# A Nanobody on a DUF86 Domain: Reading an Interface Change by Change

The target is a DUF86 domain-containing protein from Candidatus Uhrbacteria, and the sequence shown may be one domain of it. The binder is a nanobody, a single antibody domain that meets its target through three loops, CDR1 to CDR3. Residues are numbered sequentially along each chain, not by an antibody scheme.

Target sequence: MGNDQLYSDHIHEAIVNIKTFVAGMTYEQFMNDKKTYSAVLRELIVIGEAAKRLSEKFRQSHNTIPWHDVSGFRDKAVHDYAELNAAYIWETITRDLPLLERELGK

Starting binder: QVQLVESGGGSVQAGGSLRLSCAASGTTLSTYLVGWFRQAPGKEREGVAALRASSGSTYYADSVKGRFTVSLDNAKNTVYLQMNSLKPEDTALYYCAAVRRERLVVLSPESYDYWGQGTQVTVSA

Structure prediction before any mutation:
Amino acid sequence: MGNDQLYSDHIHEAIVNIKTFVAGMTYEQFMNDKKTYSAVLRELIVIGEAAKRLSEKFRQSHNTIPWHDVSGFRDKAVHDYAELNAAYIWETITRDLPLLERELGK
Amino acid sequence: QVQLVESGGGSVQAGGSLRLSCAASGTTLSTYLVGWFRQAPGKEREGVAALRASSGSTYYADSVKGRFTVSLDNAKNTVYLQMNSLKPEDTALYYCAAVRRERLVVLSPESYDYWGQGTQVTVSA
Repeated sequence: MGNDQLYSDHIHEAIVNIKTFVAGMTYEQFMNDKKTYSAVLRELIVIGEAAKRLSEKFRQSHNTIPWHDVSGFRDKAVHDYAELNAAYIWETITRDLPLLERELGK
Repeated sequence: QVQLVESGGGSVQAGGSLRLSCAASGTTLSTYLVGWFRQAPGKEREGVAALRASSGSTYYADSVKGRFTVSLDNAKNTVYLQMNSLKPEDTALYYCAAVRRERLVVLSPESYDYWGQGTQVTVSA
């Protein structure tokens, strides 16, 4: 079982941090800002780690979220981070994360 | 140009079955996430089911789980929604949608880029 609320809060906080880090940026500014880019990647790893710790019951109650993909951010960042590109990350943080935050706040 | 065409809608009595089809042209669905959505009069469009073609993974709204099944026929480039044990509350205009990218929320309309015109399903009591 575990502390699902705790890990859900960690995901929410990481999404808020990412929003703050990229506020007011264009894609071009994001891809050229190594400090911000690195901070966003770390928050994505936090999201993946927290997702791995959610209980199966919690994940089944949010079964429209592909939890394997969410939790895979840590593994990709450790193993295949060079294959993550700025465009993929930008679309993830601008299109997917707001929807994920909304879904988890239900 | 990617085009999606739904078919198979119609009228049926409660407890009945229908199979909807979503035929794609201009691309192959094998690398797409494909979703089925529905909209009843006066309600917002809601996600019903989704299929990630590359893995075969499927996702269902709680309201249809166990009654509806989504599947892909790669040879016909067509996604199906098999709807069993239909209820009057399933009455809606059903849409097929697709996106060529993995998404973190698969039953949200905002996750999809391409949309069909819809096919009407009416379930009478």

The site on the target is mostly helical, with one loop, N63 to P66, at its edge. It mixes greasy residues (V70, F73, L97, L99, L100) with acids (D69, E91, D96, E103) and bases (K76, R95, R102). In the starting model, CDR3 does most of the work. Binder R101 and R103 pair with target E91 and D96, L104 and V105 cover greasy patches, and V106 and L107 meet the N63 to P66 loop. From CDR2, R52 pairs with D69 and Y59 rests on P66.

Structures and outcomes alike are computed, not measured: a model's judgement of the interface, rather than an assay, decides how each change is labelled. Each step alters the running best, which is replaced only when a variant is predicted to be better.

## 1. E102P

E102P, in CDR3, seems to leave affinity intact, as the model sees it. In the starting binder, E102 sits near target D69, acid facing acid. P102 removes that charge and has only marginal contact with D69 and D96, while the neighboring R103 loses its salt bridge with E91. Relief from the repulsion may roughly offset that loss. The starting design remains the running best.

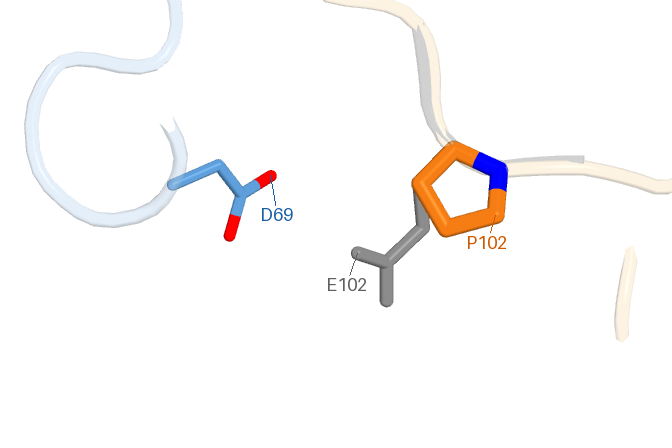
E102P in close-up, with the old side chain in gray, the new one in orange and target residue D69 in blue. Dashes in these pictures mark polar contacts in a single prediction; only those that persist from model to model count as bonds in the text.

## 2. V34M

The predicted effect of V34M on binding, judged against the running best, is neutral. Position 34 lies in CDR1 and has no steady contact with the target, either as valine or as methionine. The one recorded shift is elsewhere, where binder L104 no longer packs against F73. Swapping one greasy side chain for another away from the interface would plausibly matter little. The change is not carried forward.

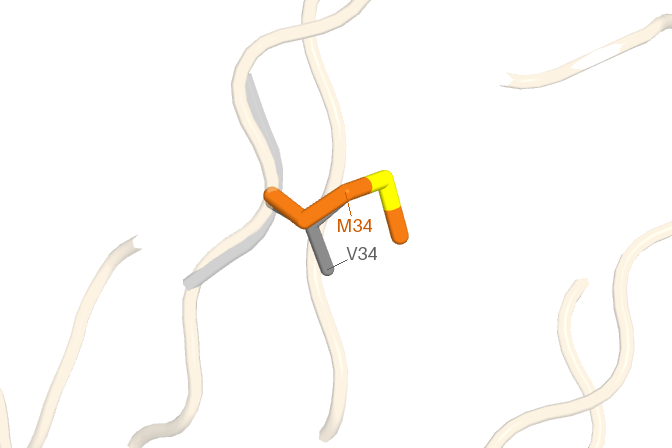
V34M in close-up, with no target residue near enough to be drawn.

## 3. V105R

Computationally, the binder carrying V105R bound far less favorably than the running best. V105, in CDR3, nestles against target L99, L100 and E103. With arginine there, the model no longer places the side chain dependably, so there are no new contacts to read. A likely reason is that a long, charged side chain suits the greasy surface of L99 and L100 poorly, even with the acid E103 nearby. The running best keeps V105.

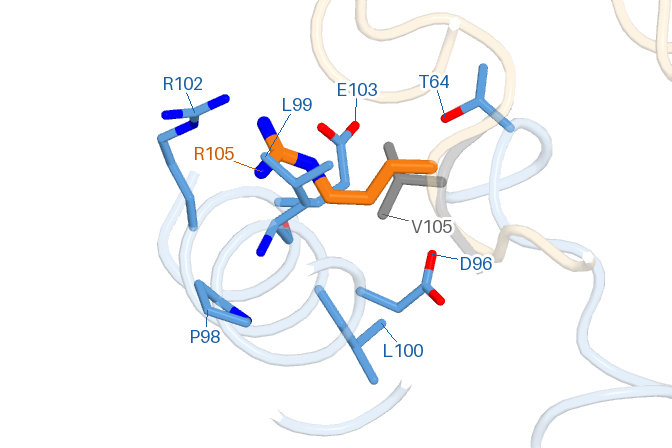
V105R laid onto the earlier design's pose, with target residues T64, D96, P98, L99, L100, R102 and E103.

## 4. Y112E

Should Y112E be made, recognition of the target is predicted to deteriorate, and by a large margin. Y112, near the end of CDR3, only grazes target R95, and E112 has no steady contact at all. Around it, R103 loses its salt bridge with E91 and V105 its packing on E103, although S55 now meets H68 and the backbones of E102 and R103 bond to Y88 and D69. These mixed shifts do not account for so large a drop. Y112 stays.

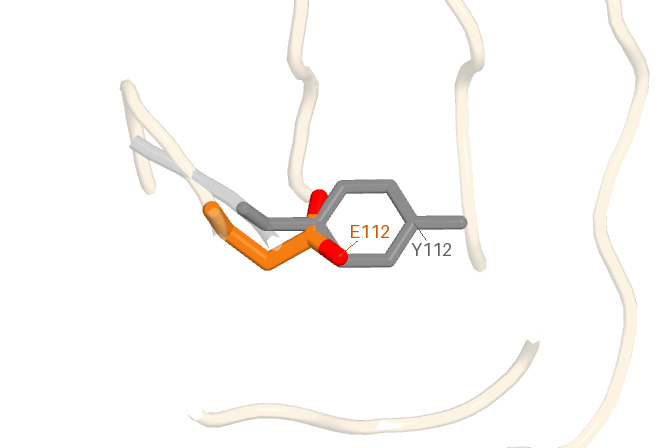
Y112E in close-up, with the old binder laid onto the new pose and no target residue near enough to be drawn.

## 5. Y59L and V106Y

Let's talk about Y59L in CDR2 and V106Y in CDR3, made together. The pair hurts predicted binding to the target. L59 still packs on P66, as Y59 did. Y106 keeps the backbone pairing with T64 and the packing on P66, and adds a hydrogen bond to D69, but gives up valine's packing on T64. Elsewhere, R103 loses its salt bridge with E91 and E110 its backbone bond to R95. Those losses may outweigh the gain, though the step cannot say which change is responsible. Neither is kept.

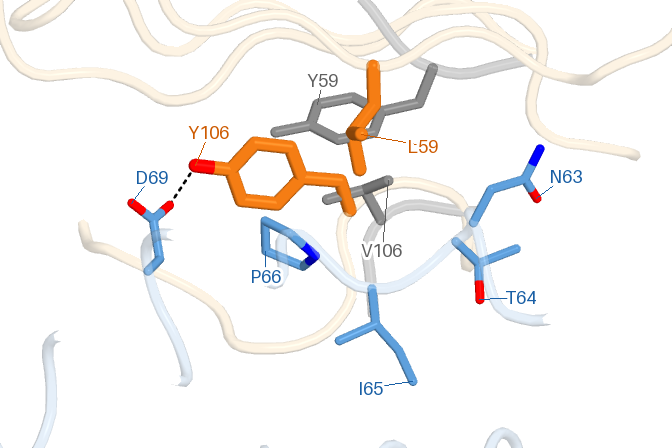
Y59L and V106Y in close-up, with target residues N63, T64, I65, P66 and D69.

## 6. Y32S

Y32S in the binder is expected to raise affinity for the target. Position 32 is in CDR1, and neither the bulky aromatic tyrosine nor the small, polar serine touches the target steadily. No contact is recorded as gained or lost elsewhere, so the interface offers no explanation for the improvement. Y32S joins the design, which becomes the new running best.

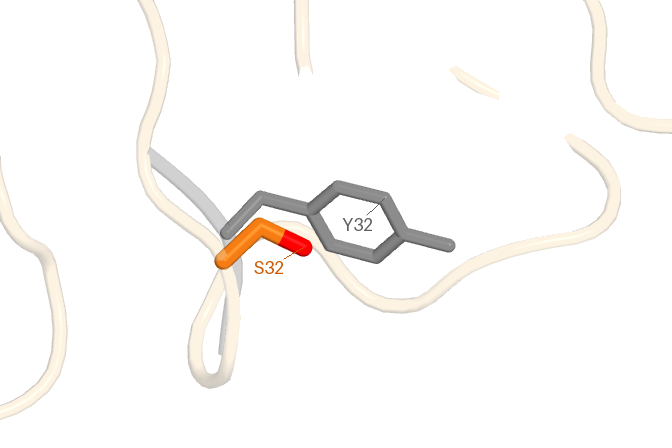
Y32S in close-up, with no target residue near enough to be drawn.

## 7. R101H

R101H, in CDR3, seems to diminish affinity in the model. R101 is a hub: it packs on target Y88 and E91, forms salt bridges with E91 and D96, and hydrogen-bonds to T92. H101 keeps only the packing on Y88. Histidine is shorter and usually carries little positive charge, which plausibly leaves the two acids without a partner. R101 is retained.

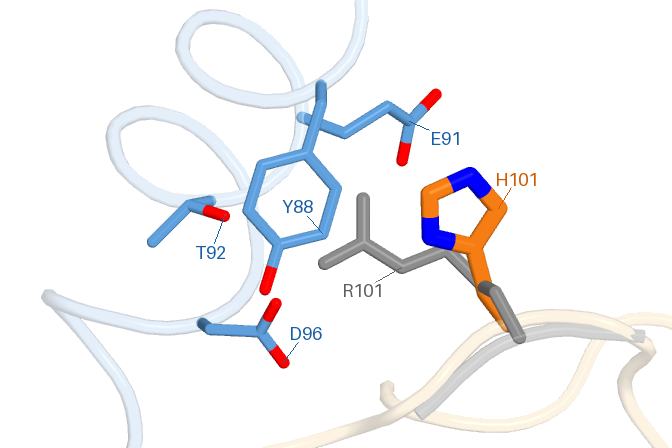
R101H in close-up, with target residues Y88, E91, T92 and D96.

## 8. Y59E

The predicted effect of Y59E on binding, judged against the running best, is a large reduction. Y59, in CDR2, lies against target P66. Once glutamate replaces it, the model gives no dependable placement for the residue. A charged side chain is probably a poor match for the nonpolar face of a proline, where an aromatic ring sits comfortably. Y59 stays in the running best.

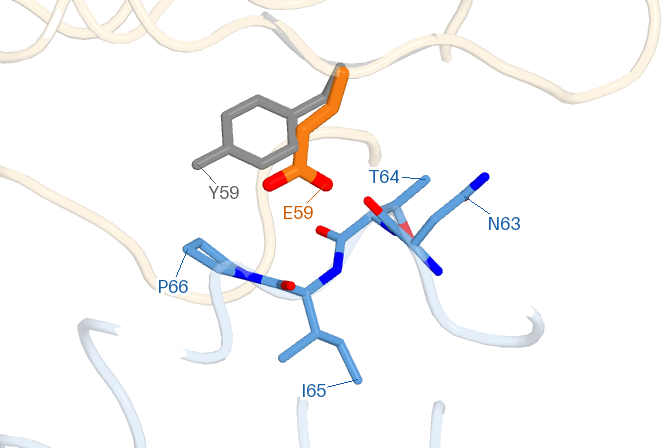
Y59E laid onto the earlier design's pose, with target residues N63, T64, I65 and P66.

## 9. R101K and L107S

Computationally, the binder carrying R101K and L107S, both in CDR3, bound far less favorably than the running best. R101 engages Y88, E91, T92 and D96, while L107 packs on T64. Neither replacement is reliably placed in the model. Lysine keeps the positive charge but has fewer groups for hydrogen bonding, which may make it a weaker substitute in so crowded a spot. Because the changes came together, the loss cannot be assigned to either, and both are dropped.

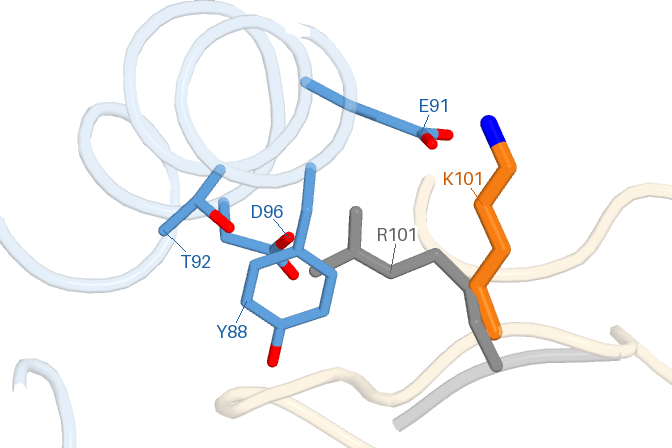
R101K, from the paired change, laid onto the earlier design's pose, with target residues Y88, E91, T92 and D96.

## 10. L107T

Should L107T be made, recognition of the target is predicted to deteriorate sharply. L107, in CDR3, has one recorded contact, its packing on target T64. Threonine is smaller and more polar, and the model cannot settle it at the interface. A single contact with T64 does not explain so large a fall. The running best keeps L107.

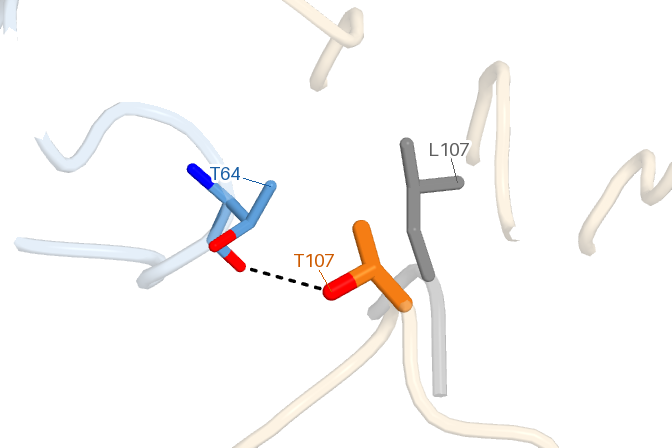
L107T in close-up, with target residue T64.

## 11. E110M

Let's talk about E110M, in CDR3. It doesn't change predicted binding to the target. E110 bonds through its backbone to target R95, packs on L99 and forms a salt bridge with R102. M110 keeps the first two and loses the third. Methionine's greasy side chain suits L99, which may make up for the missing charge pair. With no predicted gain, the change is not carried forward.

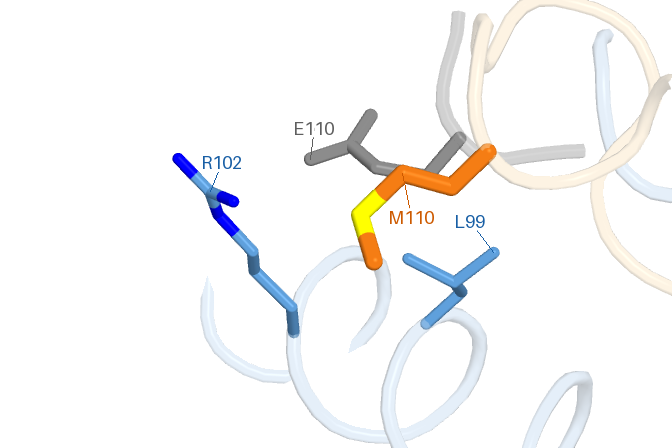
E110M in close-up, with target residues L99 and R102.

## 12. S108I

S108I in the binder is expected to lower affinity for the target by a large margin. S108, in CDR3, just brushes L99 and R102, whereas I108 packs on T64, L99 and E103. Yet R101 loses its packing on Y88, R103 its salt bridge with E91, and L104 its backbone bond to D96. The bulkier side chain may gain its own contacts at the expense of its neighbors'. S108 is kept.

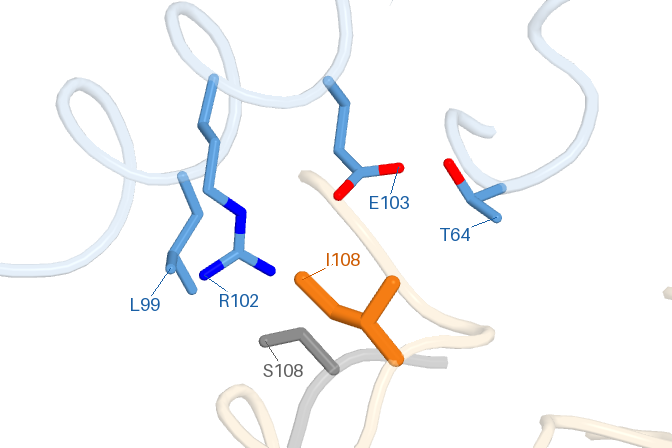
S108I in close-up, with target residues T64, L99, R102 and E103.

## 13. R52W and L107T

Together, R52W in CDR2 and L107T in CDR3 seem to diminish affinity severely, by the model's reckoning. R52 forms a salt bridge with target D69, though it also sits near the like-charged K76, and L107 packs on T64. Neither new residue is dependably placed. Tryptophan cannot replace arginine's charge opposite D69, but L107T alone already brought a large predicted loss, so the cost of R52W remains unknown. The running best is unchanged.

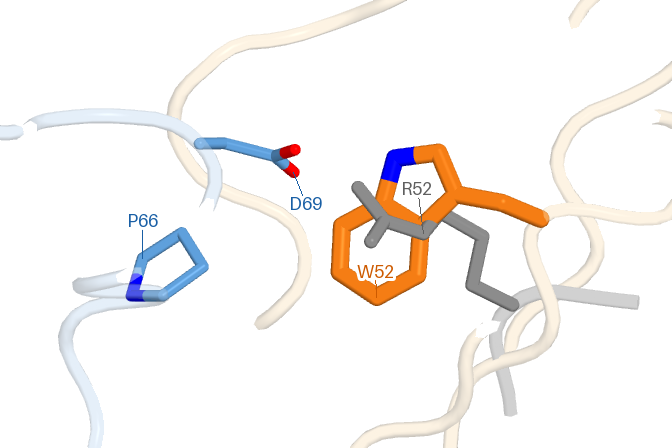
R52W, from the paired change, in close-up with target residues P66 and D69.

## 14. L104M

The predicted effect of L104M on binding, judged against the running best, is an improvement. L104, in CDR3, packs on D69, V70, F73 and D96, and its backbone bonds to D96. M104 keeps that bond and the packing on V70 and D96, and reaches L97 in place of D69 and F73. Methionine's longer, more flexible side chain may settle more easily among these greasy residues. L104M is carried forward alongside Y32S.

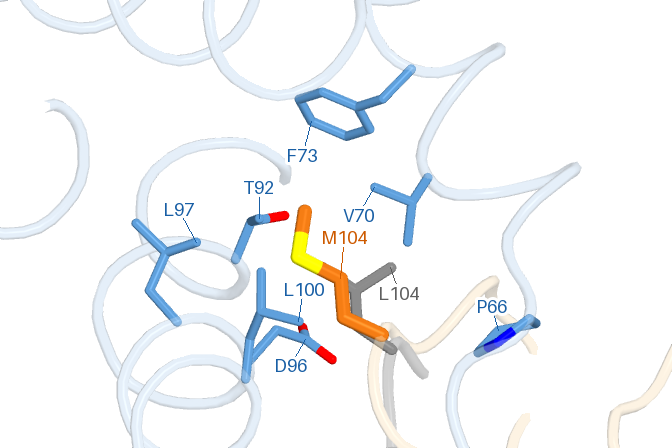
L104M in close-up, with target residues P66, V70, F73, T92, D96, L97 and L100.

## 15. E102P and L107S

Computationally, the binder carrying E102P and L107S, both in CDR3, bound favorably compared with the running best. In that design E102 has a salt bridge with K76 and a hydrogen bond to Y88; P102 gives up both and packs on F73. S107 still meets T64, as L107 did. Nearby, Y59 moves from P66 to N63 and T64, and the backbone of Y60 bonds to N63. Proline's nonpolar ring suits F73, which may contribute, but the gain belongs to the pair. Both changes enter the running best.

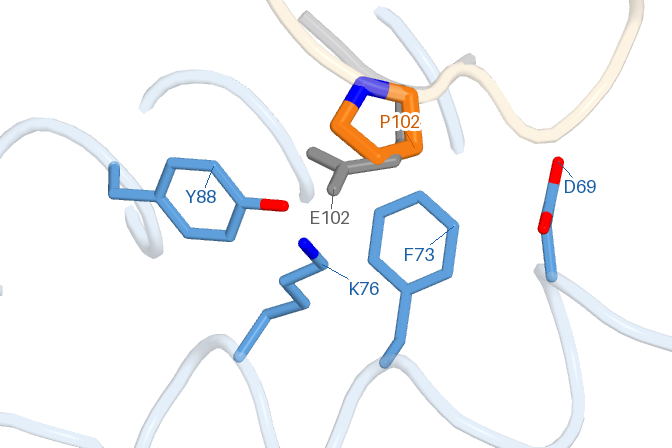
E102P, from the paired change, in close-up with target residues D69, F73, K76 and Y88.

## 16. S55I

Should S55I be made, recognition of the target is predicted to continue unaltered. Position 55, in CDR2, has only a glancing contact with target D69, and that is equally true of serine and isoleucine. A greasy side chain has little to offer an acid, and here it appears to cost little too. S55 remains.

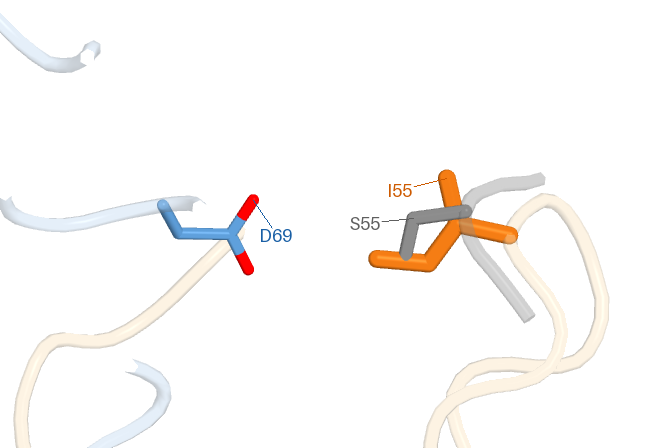
S55I in close-up, with target residue D69.

## 17. R101I

Let's talk about R101I, in CDR3. It hurts predicted binding to the target, and badly. In the running best, the side chain of R101 packs on Y88 and bonds to its backbone, hydrogen-bonds to T92, and forms salt bridges with E91 and D96. I101 retains only the packing. Isoleucine has neither charge nor hydrogen-bonding groups, so the acids probably go unanswered. R101 stays.

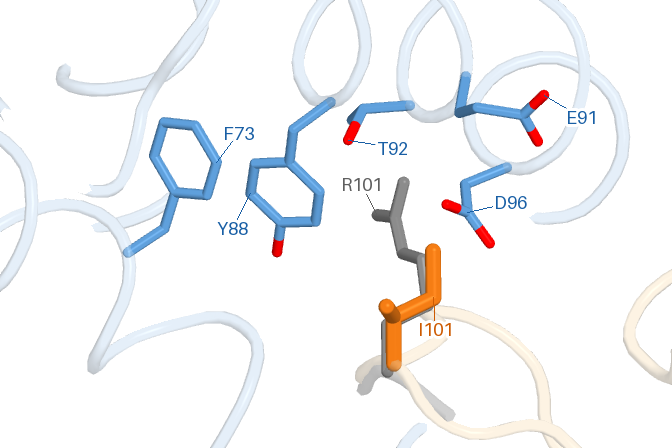
R101I in close-up, with target residues F73, Y88, E91, T92 and D96.

## 18. M104L and S107L

M104L and S107L, made together in CDR3, are expected to lower affinity for the target by a large margin. L104 keeps nearly all of M104's contacts, exchanging L97 for D69, and L107 still packs on T64. Around them, Y59 returns from N63 to P66, Y60 loses its backbone bond to N63, and R101 its bond to the backbone of Y88. Losing those polar contacts may matter, but the step does not separate the two changes. M104 and S107 are kept.

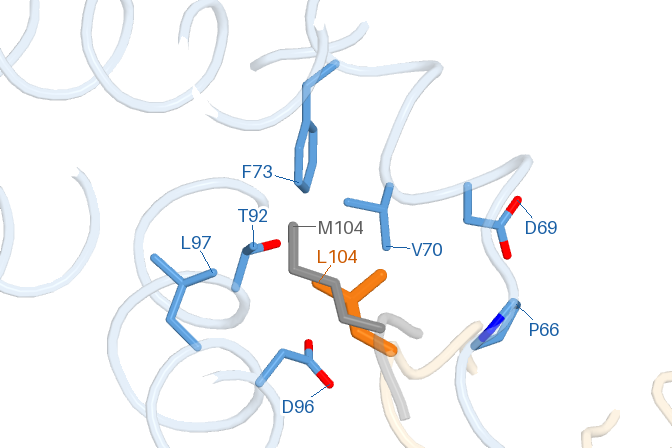
M104L, from the paired change, in close-up with target residues P66, D69, V70, F73, T92, D96 and L97.

## The final design

The overall best is the design from step 15, carrying Y32S, E102P, L104M and L107S. It is predicted to be far better than the starting binder.

Final binder: QVQLVESGGGSVQAGGSLRLSCAASGTTLSTSLVGWFRQAPGKEREGVAALRASSGSTYYADSVKGRFTVSLDNAKNTVYLQMNSLKPEDTALYYCAAVRRPRMVVSSPESYDYWGQGTQVTVSA

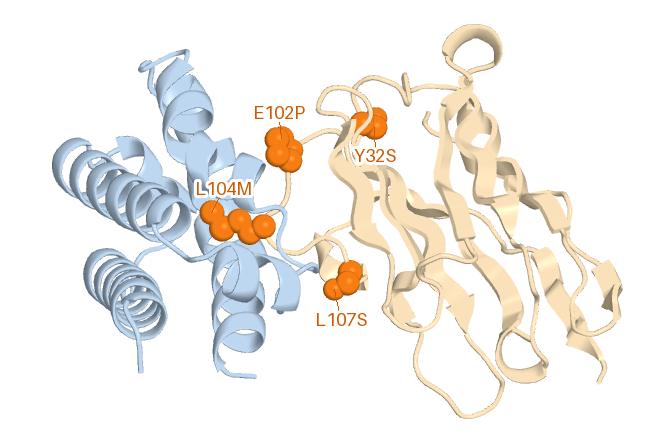
The whole final complex, with the target in pale blue, the binder in pale orange and the side chains that differ from the start as orange spheres.

## What this target wants from a binder

The predictions favor a CDR3 that answers acids with arginine and greasy patches with uncharged side chains. R101 is the clearest case: histidine and isoleucine each lose its pairing with E91 and D96 and are predicted to be worse. Lysine also fared badly, but only alongside L107S. R103 reaches the same acids and R52 pairs with D69, so keeping both is sensible, though R103 was never varied and R52 never on its own.

Position 104 wants a flexible, greasy side chain, with methionine favored over leucine on the evidence of step 14. Position 105 should stay greasy, since arginine is predicted to be very costly there. At 102, proline is tolerated alone and favorable alongside L107S. Position 107 is sensitive to its surroundings: threonine fails, while serine succeeds only in the company of P102.

Beside the N63 to P66 loop, Y59 should not become an acid. Small S108 is preferred to bulky isoleucine, and Y112 is best left alone despite its slight contact. E110 can lose its charge at no predicted cost. Y32S is a reminder that a residue away from the interface can matter for reasons the contacts do not show.